Client: What is the target, and where is the site?

Consultant: It is a tail protein from Asticcacaulis, possibly just one domain of it. The site spans helices, strands and loops, with both charged and nonpolar side chains.

Client: The target sequence is: METQTVTLSAPIKRGDNEITELTLRKPKGGELRGLSMAQIQMGDVNTHITLIPRIASPVVTEQDMAAMESDDLADVIDTAVGFFMTKAARGLLRNPSTN

The starting binder, a nanobody, is: QVQLQESGGGLVQAGGSLRLSCAASGNLGDINFMGWYRQAPGKERELVAGIDSEGYTIYADSVKGRFTISRDNAKNTVYLQMNSLKPEDTAVYYCAVSDAANAEDPDLVDYWGQGTQVTVSS

Modelled complex:
Amino acid sequence: METQTVTLSAPIKRGDNEITELTLRKPKGGELRGLSMAQIQMGDVNTHITLIPRIASPVVTEQDMAAMESDDLADVIDTAVGFFMTKAARGLLRNPSTN
Amino acid sequence: QVQLQESGGGLVQAGGSLRLSCAASGNLGDINFMGWYRQAPGKERELVAGIDSEGYTIYADSVKGRFTISRDNAKNTVYLQMNSLKPEDTAVYYCAVSDAANAEDPDLVDYWGQGTQVTVSS
């Protein structure tokens, strides 16, 4: 199972514990239900607040995502977006998509 | 097919305790999230507590500190220890499982139990 880990600068509080690191797994089709592939790939914040809890370990809620600092949220979203590169695109990255 | 067998519901006085249990059987596939939901008359079904396959937990604010979820991965069984029960906890409690890491959204639930009634008298 493909995973990527994100370190949080501002931990998520969980009772007496803190979550300092999220490990995201590559979503399956079931975790994508109700979401737009285009909005995921564009980094739409509202879409990712819904998606990330479906694929993150330790388990987090949409409330946890909504309270996340913007820099941490950006890191998490960028990581999730990375799972949506096609196999062909990964193998053929010759032109940066900066336009 | 997956079957969820719930037990442990009943009538209890306020301040009392109950322990719910739910065993999953059948063609289980990849179960990640196991959870307890409840639905009171006239209200929407809500997540009470969830636990992922690595043992990390989430709780509704209304039950934090009073309820404890746990699971036995070898038996695919989830438990809910309910302490300091209040009349507001009266509801049908449903066990649920999902392949998703978090099934706060009930539409992500793959299989539901039949529900067990918990009634807390004042």

Consultant: Numbering runs sequentially along each chain, without an antibody scheme. Every structure and every effect on binding here is a computed prediction, not a measurement. Each design is compared with the template, the best design so far. That is initially the starting nanobody, which the model cannot place with confidence.

Client: What does A101F do in the binder's CDR3?

Consultant: It scores about level with the template and is not kept. F101 lies against target R25, I55, A56 and S57, with a backbone-to-backbone hydrogen bond to R54. Those contacts do not explain the lack of gain.

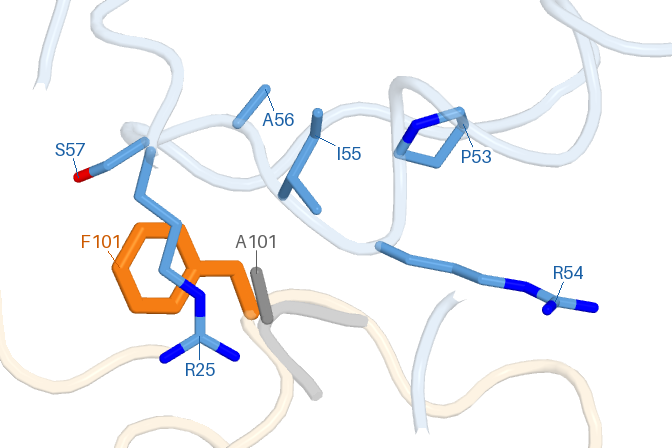
A101F near target R25 and R54 to S57, with the old side chain gray, the new one orange and target residues blue. These views use one predicted model apiece and draw its polar contacts as dashes; the text counts only contacts that most of the models share.

Client: And N102D, next door?

Consultant: Predicted affinity decreases. An amide becomes a negatively charged group of similar size, but neither version is reliably placed, so the cause is unclear.

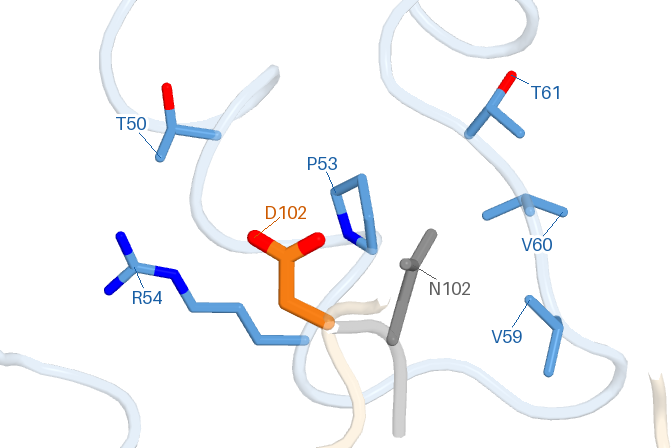
N102D with target P53, R54 and V59 to T61.

Client: What about D52Q in CDR2?

Consultant: It underperforms in silico. Glutamine is longer and uncharged, but with the pose still uncertain, I cannot point to a lost contact.

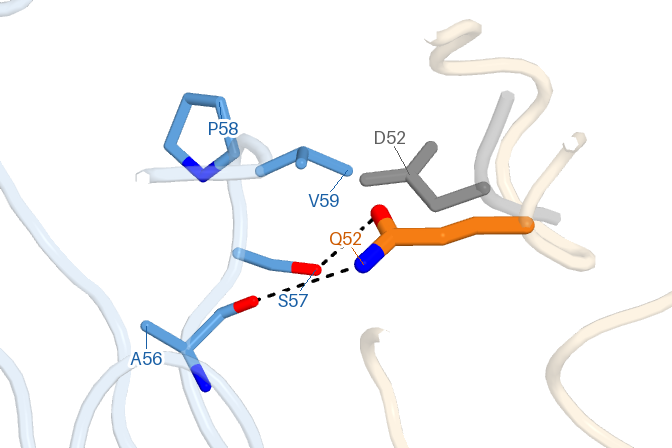
D52Q with target A56 to V59.

Client: Y56F in CDR2 together with D99Y in CDR3?

Consultant: The pair scores below the template. One substitution removes a hydroxyl, and the other trades a charge for an aromatic ring. No dependable pose emerges, and their effects cannot be separated.

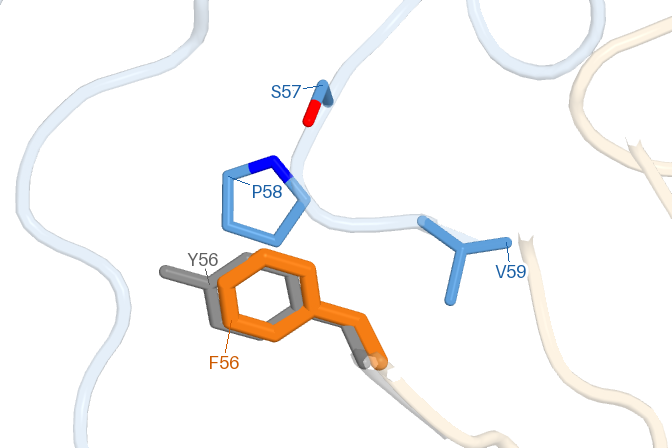
Y56F with target S57, P58 and V59.

Client: How does D52V fare?

Consultant: Predicted affinity decreases, so D52 stays. Valine is branched and cannot hydrogen-bond through its side chain, though the placement is too uncertain to blame either property.

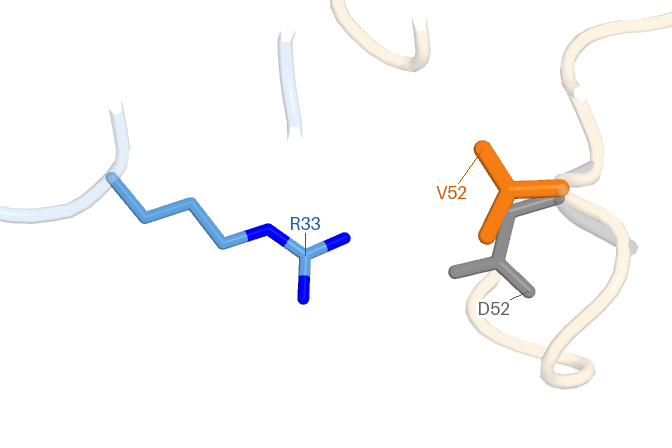
D52V with target R33, the old binder laid onto the new pose.

Client: What happens with L108M in CDR3?

Consultant: It outperforms the starting nanobody in silico and becomes the template. There is now a credible pose, with M108 resting on target E31 and R54. Methionine is unbranched and flexible, which may let it settle along the carbon stems of those charged residues better than leucine.

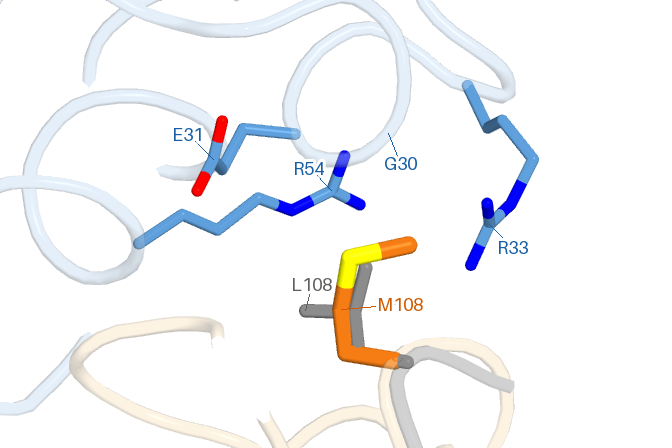
L108M with target G30, E31, R33 and R54.

Client: And Y56W?

Consultant: Predicted affinity increases, and W56 joins M108 in the template. Tyrosine touched only target P58, whereas tryptophan also reaches R14, N17 and I19. Its larger ring system probably bridges the proline and the neighboring strands, burying more surface.

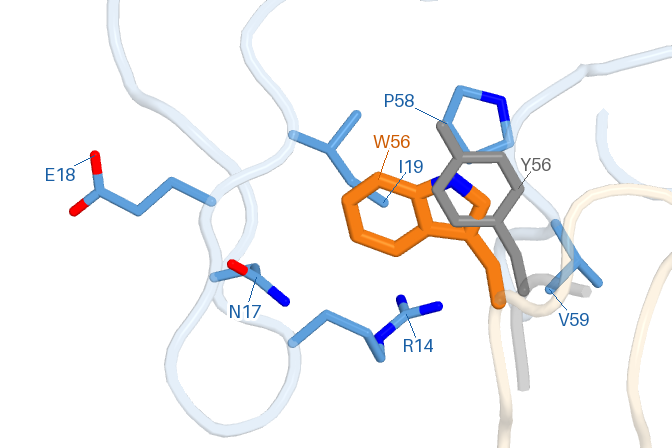
Y56W with target R14, N17, I19 and P58.

Client: What about W56V at the same position?

Consultant: That scores below the template, so tryptophan remains. Valine keeps target P58 and picks up V59, but loses R14, N17 and I19. This suggests that the position needs breadth as well as nonpolar character.

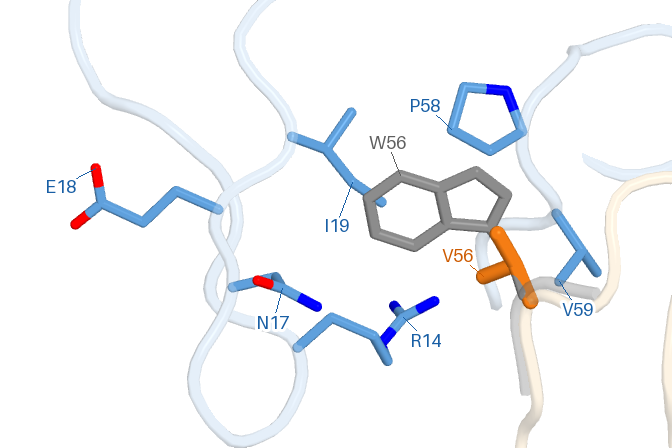
W56V with target R14, N17, I19, P58 and V59.

Client: I58E, further along CDR2?

Consultant: Predicted affinity decreases sharply. The binder's I58 sat against target V59 and T61, and with glutamate the pose becomes unreliable. A charge is probably costly to bury against that largely nonpolar surface.

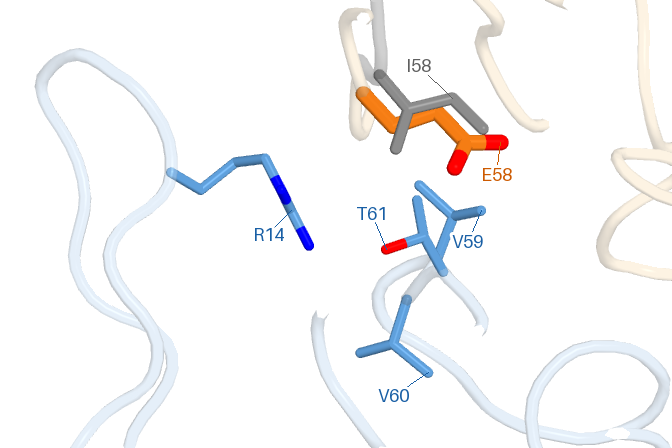
I58E with target R14 and V59 to T61.

Client: What does E104L do in CDR3?

Consultant: It underperforms by a wide margin in silico. E104 leaned on target T61 and hydrogen-bonded to the backbone of E62. Leucine's side chain cannot accept that bond, which may be why the model no longer settles on a pose.

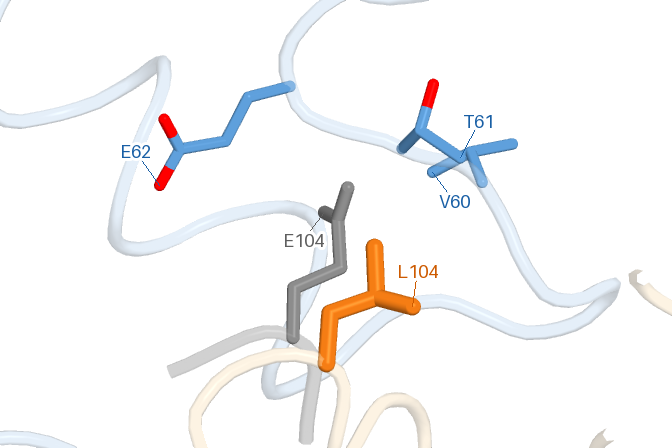
E104L with target V60, T61 and E62.

Client: And N102G?

Consultant: This design scores above the template and replaces it. Asparagine touched target P53 and V59 and hydrogen-bonded to the backbone of V60. Glycine gives those up but keeps the main-chain hydrogen bond with P53, while the binder's A101 gains contact with target A56. I infer that dropping the side chain lets the loop seat more closely.

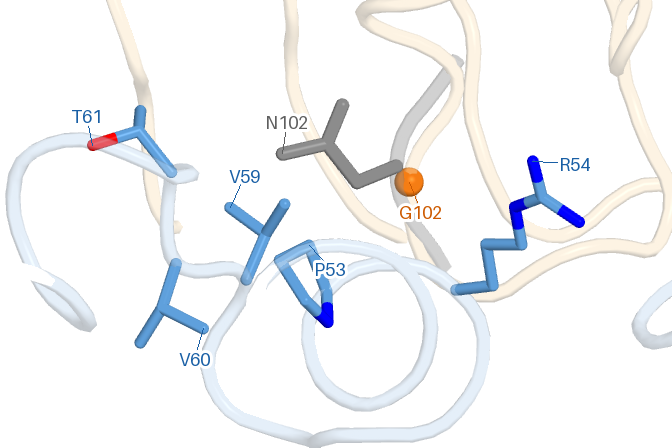
N102G with target P53, R54, V59 and V60.

Client: How does G102A compare?

Consultant: It scores far below the template, so glycine stays. Alanine keeps the bond with target P53 and adds contact with R54. However, the binder's F33 in CDR1 loses target V59, and A101 loses its packing on I55 and A56. Even a methyl group seems to shift the fit, perhaps by crowding or by restricting the backbone.

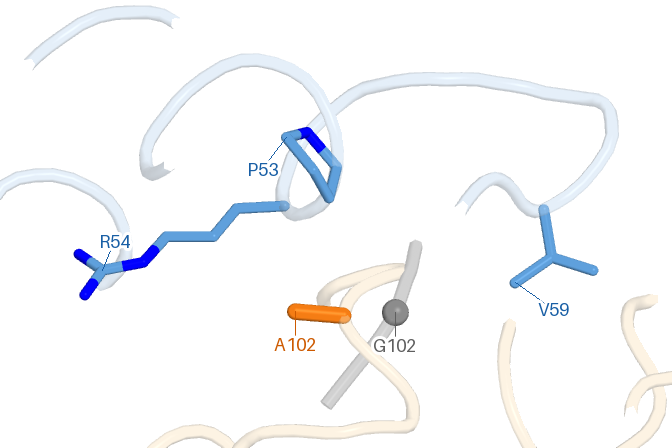
G102A with target P53, R54 and V59.

Client: What about D52M?

Consultant: Predicted affinity decreases steeply. In the template, D52 touches target V59 and hydrogen-bonds to its backbone, while the methionine design has no trustworthy pose. Since glutamine and valine also underperformed on the starting nanobody, a short hydrogen-bond acceptor seems to suit this spot.

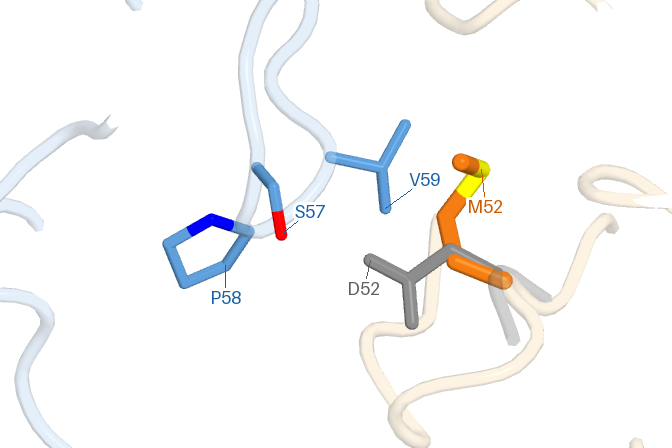
D52M with target S57, P58 and V59, the variant laid onto the earlier design's pose.

Client: What about A101F combined with D107E, both in CDR3?

Consultant: Together they outperform the template in silico, and both are carried forward. F101 keeps alanine's contacts with target I55 and A56 and its backbone bond with R54, and extends to M1, R25 and S57. D107 had a hydrogen bond from its backbone to target R33, which E107 only grazes, and the binder's M108 also loses R33.

The ring's wider coverage might outweigh those losses. But A101F alone made little difference on the starting nanobody, and neither substitution is isolated on this template, so the credit belongs to the pair.

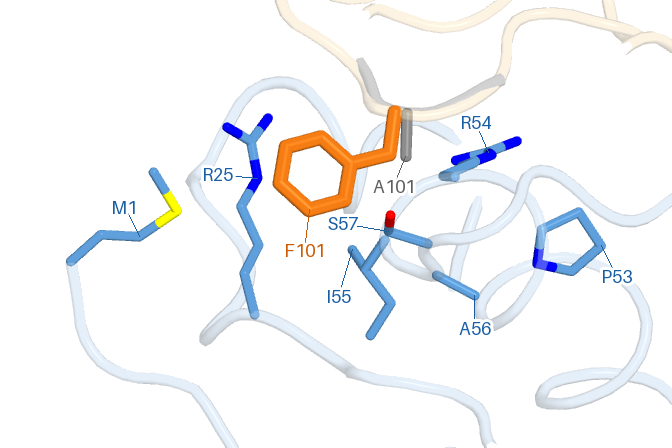
A101F with target M1, R25 and R54 to S57.

Client: And M108Y?

Consultant: The design scores far below the template. M108 rested on target R54, and tyrosine leaves the binder without a convincing placement. As methionine also outperformed leucine, the space may favor a slender, flexible chain over a branch or a rigid ring.

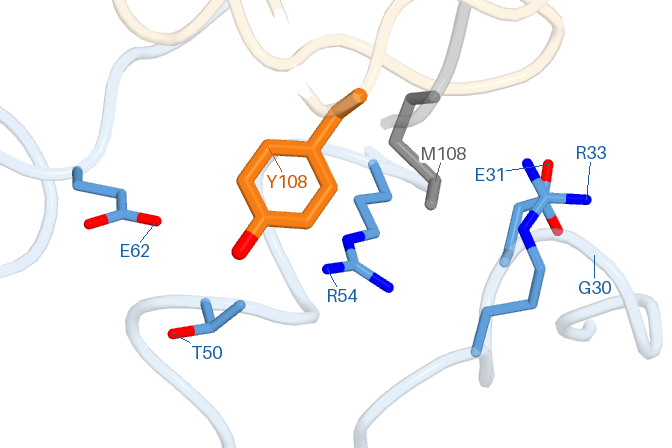
M108Y with target E31, R33, R54 and E62.

Client: What does E104V do?

Consultant: It underperforms heavily in silico and is not kept. Valine still touches target T61, but the hydrogen bond to the E62 backbone is gone. Taken with the leucine result, this suggests that nonpolar contact cannot replace glutamate's polar anchor.

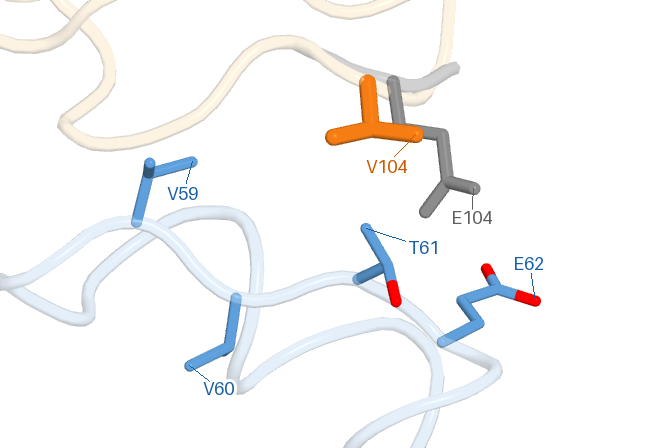
E104V with target V59 to E62.

Client: Which design is best overall?

Consultant: The one carrying Y56W, A101F, N102G, D107E and L108M. It scores far above the starting nanobody, and its interface is predicted with confidence.

Its sequence is: QVQLQESGGGLVQAGGSLRLSCAASGNLGDINFMGWYRQAPGKERELVAGIDSEGWTIYADSVKGRFTISRDNAKNTVYLQMNSLKPEDTAVYYCAVSDAFGAEDPEMVDYWGQGTQVTVSS

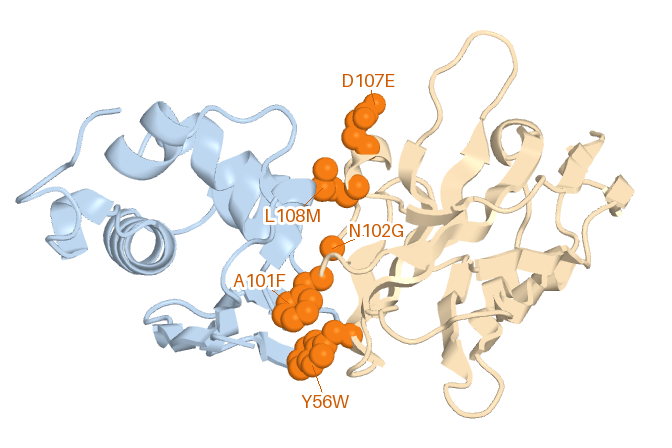
The whole final complex, with the target pale blue, the binder pale orange and side chains that differ from the start as orange spheres.

Client: So what does this target want from a binder?

Consultant: The predictions favor a binder that grips target P53 to E62 through both packing and backbone hydrogen bonds. In CDR2, that means a broad aromatic at 56 spanning target R14, N17, I19 and P58, a short acceptor at 52 for the V59 backbone, and a nonpolar residue at 58 against V59 and T61. The binder's F33 also covers V59, and its T57 backbone bonds to target R14.

In CDR3, they favor glycine at 102 beside target P53, glutamate at 104 for the E62 backbone, and flexible methionine at 108 on R54. Phenylalanine at 101 covers a wide patch, though its gain appears only alongside E107. The binder's D99 forms salt bridges with target R25 and K28, despite the like charge of E31 nearby, and D105 pairs with R54. Neither aspartate is tested alone.

The predictions argue against a side chain at 102, a small residue at 56, a negative charge at 58, a bulky ring at 108, and nonpolar replacements for the acids at 52 and 104.